# Mutating a minibinder against GldH

The target was the gliding motility lipoprotein GldH from Pedobacter.

Target sequence: MRNSLKGLIILLALFMQACTDNAIIDTFEATKNGNWSYDKPLRAQVDIQDTNMPYHIYINFRHTDDYKYTNVWVRVSFTDPDNKKTVQREEFQLAKPDGEWLGKGSGNLYTYQLIFKENYRFPKKGKYSFVIEQNMRDNPLKAVSDIGLRIEPAH

Starting binder sequence: MSLSRREQRRAKARLRRALEADVRARGLDPADYEFEAELRPGGRALVIVYPRDARKPLYRFEVPPE

Structure prediction before any mutation:
Amino acid sequence: MRNSLKGLIILLALFMQACTDNAIIDTFEATKNGNWSYDKPLRAQVDIQDTNMPYHIYINFRHTDDYKYTNVWVRVSFTDPDNKKTVQREEFQLAKPDGEWLGKGSGNLYTYQLIFKENYRFPKKGKYSFVIEQNMRDNPLKAVSDIGLRIEPAH
Amino acid sequence: MSLSRREQRRAKARLRRALEADVRARGLDPADYEFEAELRPGGRALVIVYPRDARKPLYRFEVPPE
């Protein structure tokens, strides 16, 4: 039995899985003084050249300890290269009902990759535009330090 | 990758079931409403219920801690 070769193959496979972050965009844009207002949406553009690749699309979101809600509503406007626009409202949970934050904590900040689309194939090559607005009834939405967009290949 | 993907789904489902039960108990259809939930002392959440696309709340209720 070639136990040494089998162990080497397993080690190489583990190494290859650990080595890459292949996101095509991954942004965090700071709000002014933790205030996310209706008139300050996140805007991002991405140029897609592979229409056969499935992607995961996330909203990057970071809030402080002082965020008072357990959820957040956002409105995502998604415009294709031919200026066809889709608008979608999404709700994301940020905490368990008992107040435990679900995000990755560091100091007084909690960071999330909020799932917007999984295994999404872009139907056309070219530039896609995203406009992400807070859609709570509270304006400005306080204690939100950063918003961003992350898109990565699904595999 | 997000450590909270599975936890996000579970938390959303638990709160969703609680608010759907409350809305139905009032004779309302949950599909017509949307919600914001505030953290309260003692691990409670205050759920604020809005008619879909409305800016004014219809009512509020508390969800006890897990």
């Amino acid at each position: 039995m070639r136990n040494s070769l089998k162990g080497l193959i397993i080690l190489l496979a583990l190494f290859m899985q650990a080595c890459t972050d292949n996101a095509i965009i991954d942004t965090f844009e700071a709000t002014k003084n933790g205030n996310w207002s209706y008139d300050k949406p996140l805007r991002a553009q991405v140029d897609i050249q592979d229409t056969n690749m499935p992607y995961h699309i996330y909203i990057n979101f970071r809030h402080t300890d002082d965020y008072k809600y357990t959820n957040v509503w956002v409105r995502v406007s998604f415009t294709d290269p031919d200026n066809k626009k889709t608008v979608q409202r999404e709700e994301f949970q940020l905490a368990k009902p008992d107040g435990e934050w679900l995000g990755k904590g560091s100091g007084n900040l909690y960071t999330y990759q909020l799932i917007f689309k999984e295994n999404y194939r872009f139907p056309k090559k070219g530039k896609y535009s995203f406009v992400i607005e807070q859609n709570m009834r509270d304006n400005p939405l306080k204690a939100v330090s950063d918003i961003g967009l992350r898109i990565e290949p699904a595999h | 990758m997000s450590l909270s993907r599975r936890e996000q789904r579970r938390a959303k489902a638990r709160l969703r079931r609680a608010l759907e039960a409350d809305v139905r108990a009032r004779g309302l259809d949950p599909a017509d409403y949307e919600f914001e939930a505030e953290l309260r002392p003692g691990g409670r959440a205050l759920v604020i219920v809005y008619p879909r696309d409305a800016r004014k709340p219809l009512y509020r209720f508390e969800v006890p801690p897990e």

Every structure and effect reported here came from computational prediction, and none was measured.

## P51K

Pro51, in the binder's second strand, only grazed the target's Arg137. The predicted effect of P51K on binding was negative, and the starting design remained the reference. The mutant could not be placed reliably, so losing proline's rigidity and putting a positive charge near an arginine were only possible explanations.

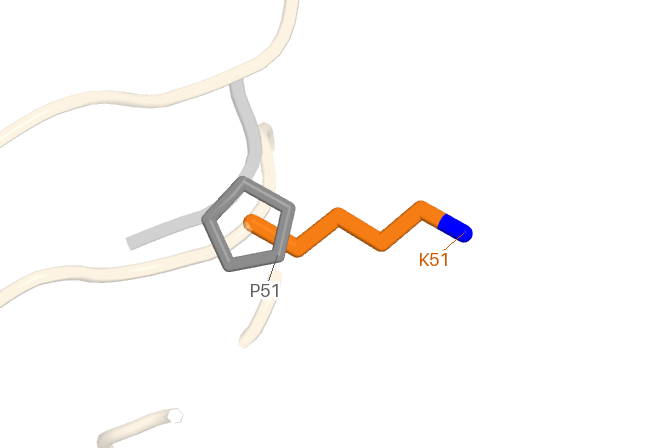
P51K in close-up, with the old side chain gray and the new one orange; target residues, blue elsewhere, are too distant to appear. Throughout, dashed lines are the polar contacts of just the one model drawn; the text goes by what most predictions agree on, which may be fewer bonds.

## E36Y and L39F

Glu36, in the binder's first strand, formed a salt bridge and a hydrogen bond with the target's Arg137 and lay against Tyr69 and Met136. Binder loop residue Leu39 paired backbones with the target's Lys68 and touched Thr70, Gly99 and Trp101. Together, the mutations were computed to be unfavorable for binding. No dependable pose emerged to distinguish the cost of the lost charge from that of added bulk.

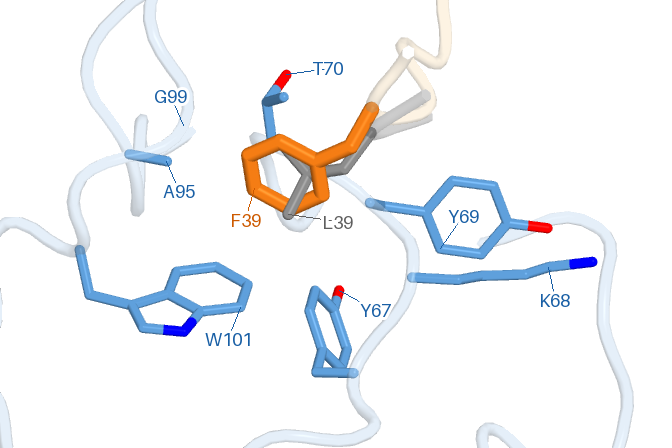
L39F with target residues including Lys68, Thr70, Gly99 and Trp101.

## Y50L

Tyr50, in the binder's second strand, rested against the target's Arg137. Y50L yielded a binder predicted to grip far less firmly than the reference. Its pose was uncertain, but leucine may have been a poor substitute for a flat ring, which can stack against arginine's charged end.

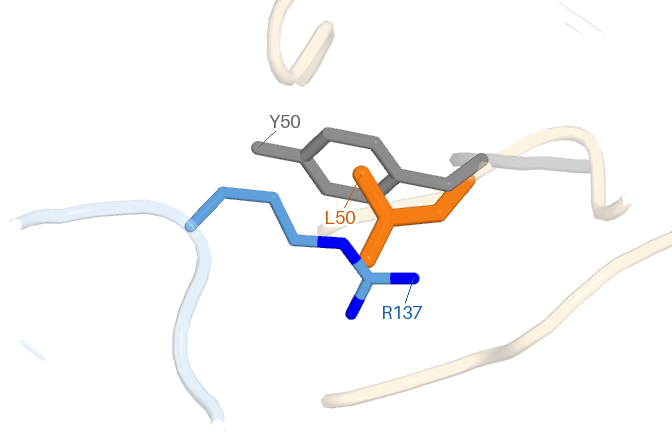
Y50L overlaid on the reference pose, beside the target's Arg137.

## R14L

Arg14, on the binder's helix, lay against Pro97 in a target loop. With R14L introduced, the predicted affinity rose, and this mutant became the reference. Leucine kept the same contact, so the gain had no obvious structural source, although an uncharged neighbor may have suited the nonpolar proline better.

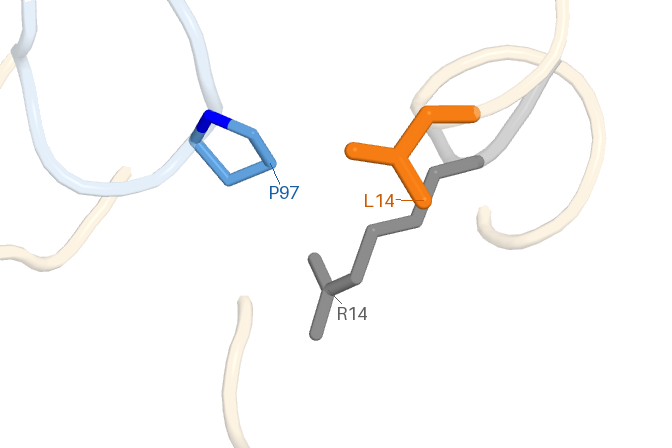
R14L beside the target's Pro97.

## L14Q and F35Q

The binder's new Leu14 touched Pro97, while its first-strand Phe35 packed against the target's Glu91 and made backbone hydrogen bonds to Asn71 and Trp73. Relative to the reference, the pair seemed to favor complex formation in the prediction, and both mutations were carried forward.

Gln35 kept the backbone bonds, and Gln14 had no consistent partner. The binder's Ala45 and Val63 now reached Pro97, with Ala45 also bonding backbone to backbone, while its Arg5 lost a hydrogen bond to the target's His56. Closer seating against the Pro97 loop may have helped, but neither mutation could be credited alone.

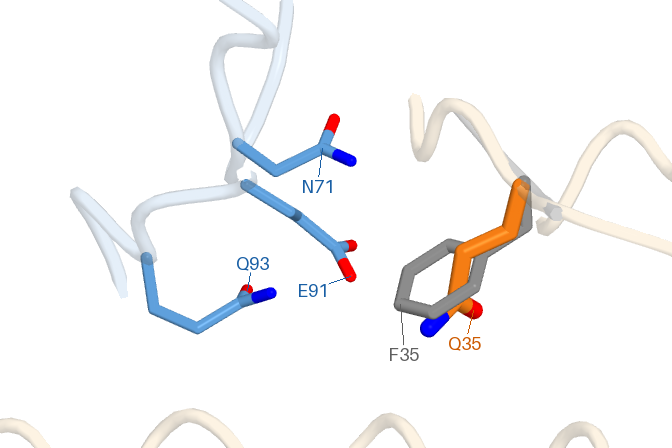
F35Q with the target's Asn71, Glu91 and Gln93.

## R9K

Arg9, on the binder's helix, formed a salt bridge with the target's Glu118. The predicted effect of R9K was neutral, and the reference kept arginine. Lysine made the same bridge, suggesting that either positive side chain served.

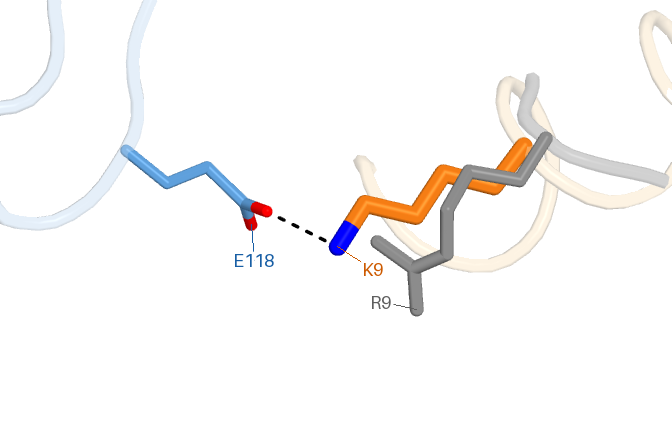
R9K beside the target's Glu118.

## Q35S

The binder's Gln35 held the target's Asn71 and Trp73 through its backbone. Q35S was computed to be neutral for binding and was not retained. Serine preserved both bonds, as expected for a main-chain interaction. Hydrogen bonds from the binder's Ser2 and Lys12 to the target backbone disappeared at no evident cost.

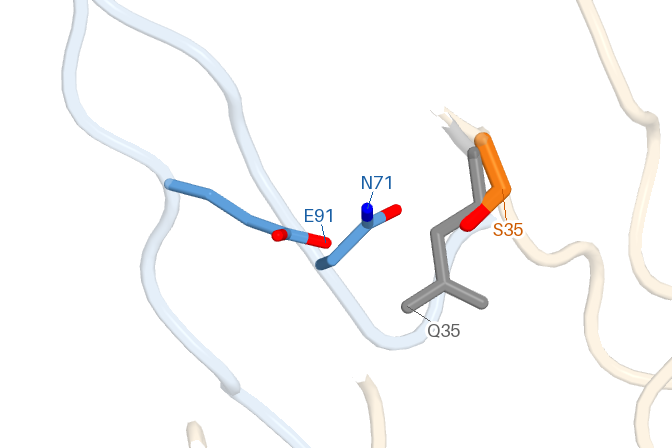
Q35S with the target's Asn71 and Glu91.

## R5Q

Arg5, early in the binder's helix, packed against the target's His56, Ile115 and Glu118, forming a salt bridge with the last. R5Q yielded a binder expected to grip more firmly, and it became the reference.

Gln5 stayed against Ile115 and bonded to the backbone of the target's Gln113, replacing bonds from the binder's Ser2 and Gln8. Binder Met1 also reached Ile115, and Ser4 and Glu7 engaged the target's Leu102 as Leu3 left it. The shorter, neutral amide probably let the helix resettle, outweighing the lost salt bridge.

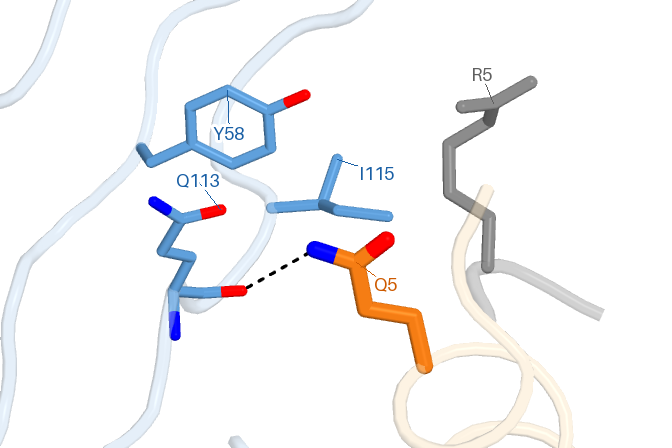
R5Q with the target's Tyr58, Gln113 and Ile115, the earlier binder superimposed on the new pose.

## S4A and E36A

The binder's helical Ser4 hydrogen-bonded to the backbone of the target's Leu102, and its Glu36 paired with Arg137 while touching Tyr69 and Met136. With both alanines introduced, the predicted affinity fell sharply.

Ala4 merely brushed Leu102, and Ala36 retained only Tyr69. New interactions, including a salt bridge from binder Glu7 to target Lys96, did not compensate. Losing the hold on Arg137 was a plausible cause, but the missing serine hydroxyl could also have mattered.

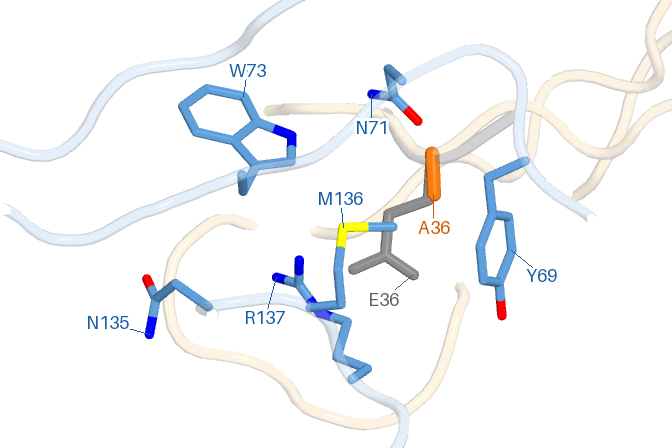
E36A with target residues including Tyr69, Met136 and Arg137.

## A37M

Ala37, in the binder's first strand, sat against the target's Thr70 and made backbone bonds to Thr70 and Asn71. Relative to the reference, A37M seemed to strongly disfavor the modelled complex.

Methionine kept both bonds but packed against Asn71 instead. The binder's Lys12, Leu39 and Ala45 lost packing against Gln93, Lys68 and Pro97, respectively. A long, nonpolar side chain in this polar spot may have unsettled its surroundings.

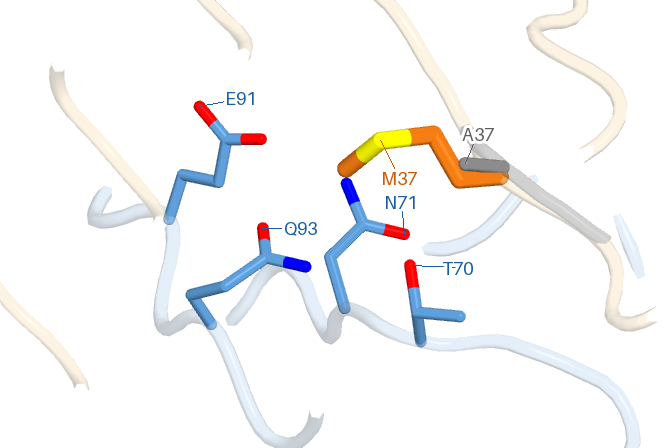
A37M with the target's Thr70, Asn71, Glu91 and Gln93.

## Y50F

The binder's Tyr50 still lay against the target's Arg137. Removing its hydroxyl had a neutral predicted effect on binding, and the reference was unchanged. Phenylalanine kept the contact, although binder Glu36 slipped off the target's Tyr69. Taken with Y50L, this suggested that the aromatic ring was what counted.

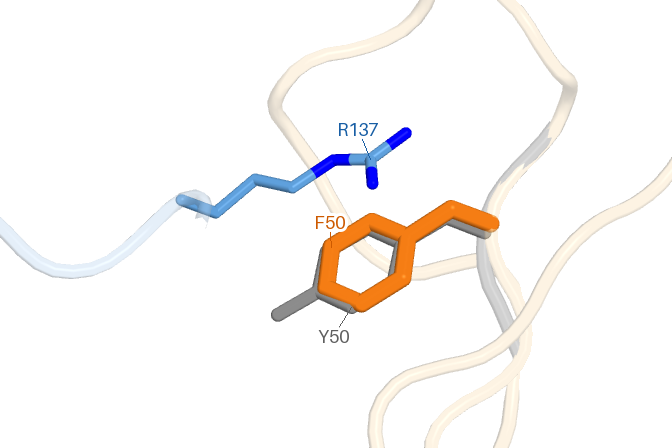
Y50F beside the target's Arg137.

## L15F

Leu15, on the binder's helix, touched the target's Gln93 and Pro97. L15F came out neutral for predicted binding and was left behind. The ring additionally reached Thr70 and Lys96, but binder Leu39 lost packing against Lys68 and Ala45 lost its backbone bond to Pro97. The gains and losses may have cancelled.

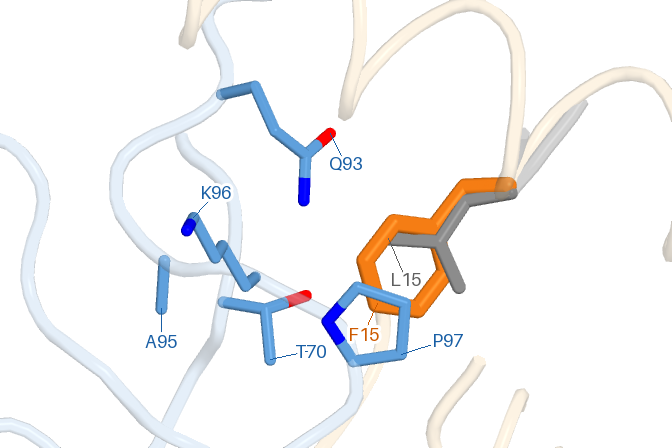
L15F with target residues including Thr70, Gln93, Lys96 and Pro97.

## A54I

Ala54, in a binder loop, bonded through its backbone to the target's Arg137. A54I yielded a binder modelled to hold the target much less firmly than the reference. That bond survived, while the one between binder Ala45 and target Pro97 disappeared. The contacts hardly explained so large a drop, though a branched side chain might have strained the loop.

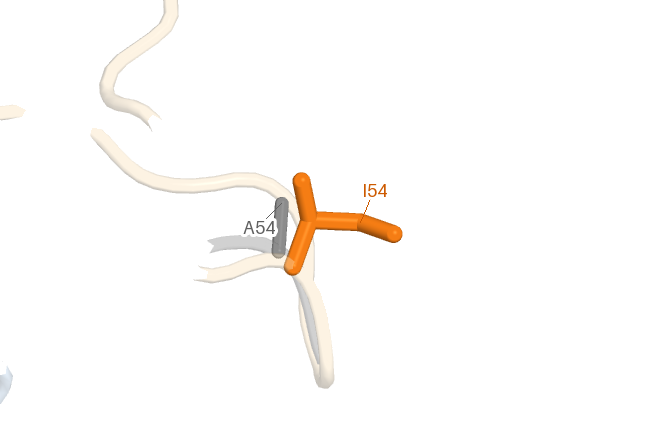
A54I, with no target residue near enough to be drawn.

## R44W

Arg44, another binder loop residue, made only glancing contact with the target's Pro97 and Asp98. With R44W introduced, the computed affinity fell. Tryptophan found no stable partner, and although binder Pro65 reached Asp98, Ala45 lost its hold on Pro97 and Leu39 its packing against Lys68. The bulky ring may have disturbed the loop's seating.

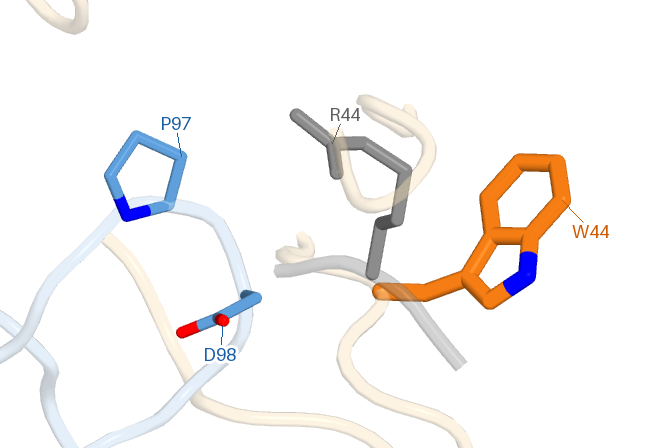
R44W with the target's Pro97 and Asp98.

## A37H

The binder's Ala37 packed against the target's Thr70, its backbone bonded to Thr70 and Asn71. Relative to the reference, A37H seemed to leave predicted complex formation unaffected, so alanine stayed.

Histidine kept the backbone bonds, lay against Asn71 and added hydrogen bonds to Thr70 and Gln93. Binder Glu38 gained a salt bridge with Lys68, while packing against Tyr69 and Gly99 was lost. Size alone therefore did not explain A37M; histidine probably paid for its bulk with polar bonds.

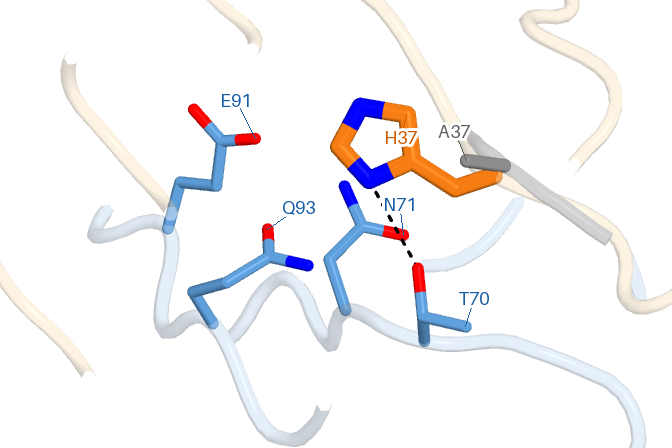
A37H with the target's Thr70, Asn71, Glu91 and Gln93.

## Q14G

In the current reference, the binder's helical Gln14 touched the target's Pro97. The predicted effect of Q14G was neutral, and glutamine was kept. Both glycine and neighboring Leu15 lacked steady contact with Pro97, but binder Val63 reached it and Gln35 bonded to the target's Glu91. Packing from position 14 appeared dispensable.

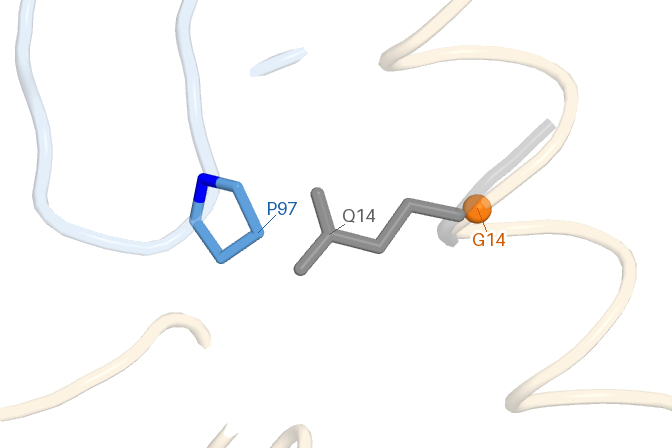
Q14G beside the target's Pro97.

## K12D and R55K

Lys12, on the binder's helix, bonded to the backbone of the target's Glu91 and packed against Glu91 and Gln93. Binder loop residue Arg55 hydrogen-bonded to the target's Tyr38 and to the backbone of Arg137, against which it also lay. The pair was predicted to be strongly unfavorable for binding.

Asp12 bonded to the Gln93 backbone instead, Lys55 only skimmed Arg137, and the start of the helix lost packing against Ile115 and Leu102. A negative charge near Glu91 and the loss of arginine's multiple hydrogen-bond donors were both plausible causes.

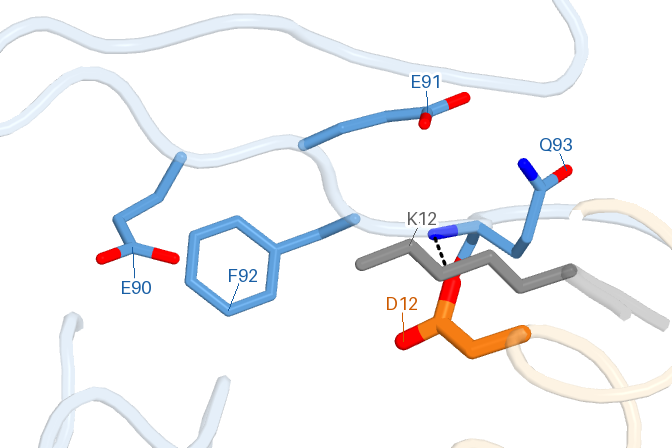
K12D with the target's Glu90, Glu91, Phe92 and Gln93.

## The final design

The best design was the reference established by R5Q. It differed from the start by R5Q, R14Q and F35Q, had a confidently modelled interface, and was predicted to bind far better.

Final binder sequence: MSLSQREQRRAKAQLRRALEADVRARGLDPADYEQEAELRPGGRALVIVYPRDARKPLYRFEVPPE

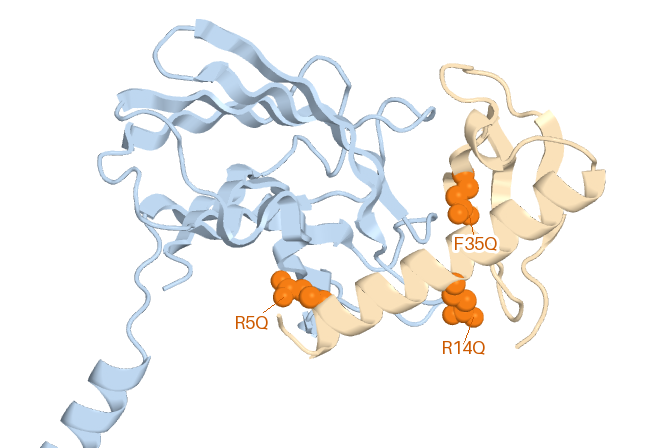
The final complex, with the target pale blue, the binder pale orange and the changed side chains as orange spheres.

## What GldH wanted from a binder

The predictions favored a binder whose residues 35 to 39 made backbone bonds to the target's Lys68, Thr70, Asn71 and Trp73. Glutamine or serine served at binder position 35, and alanine or histidine at 37. Around the target's Arg137, the favored arrangement had glutamates at 34 and 36, an aromatic ring at 50, alanine at 54 and arginine at 55, although 34 was never mutated and 36 and 55 changed only in double mutants.

On the binder's helix, the predictions preferred glutamine to arginine at 5, facing the target's Gln113 and Ile115. They accepted either positive residue at 9 opposite Glu118, leucine or phenylalanine at 15, and even glycine at 14. They argued against methionine at 37, tryptophan at 44, leucine at 50, lysine at 51 and isoleucine at 54, and against the paired mutations that removed Glu36 or Arg55.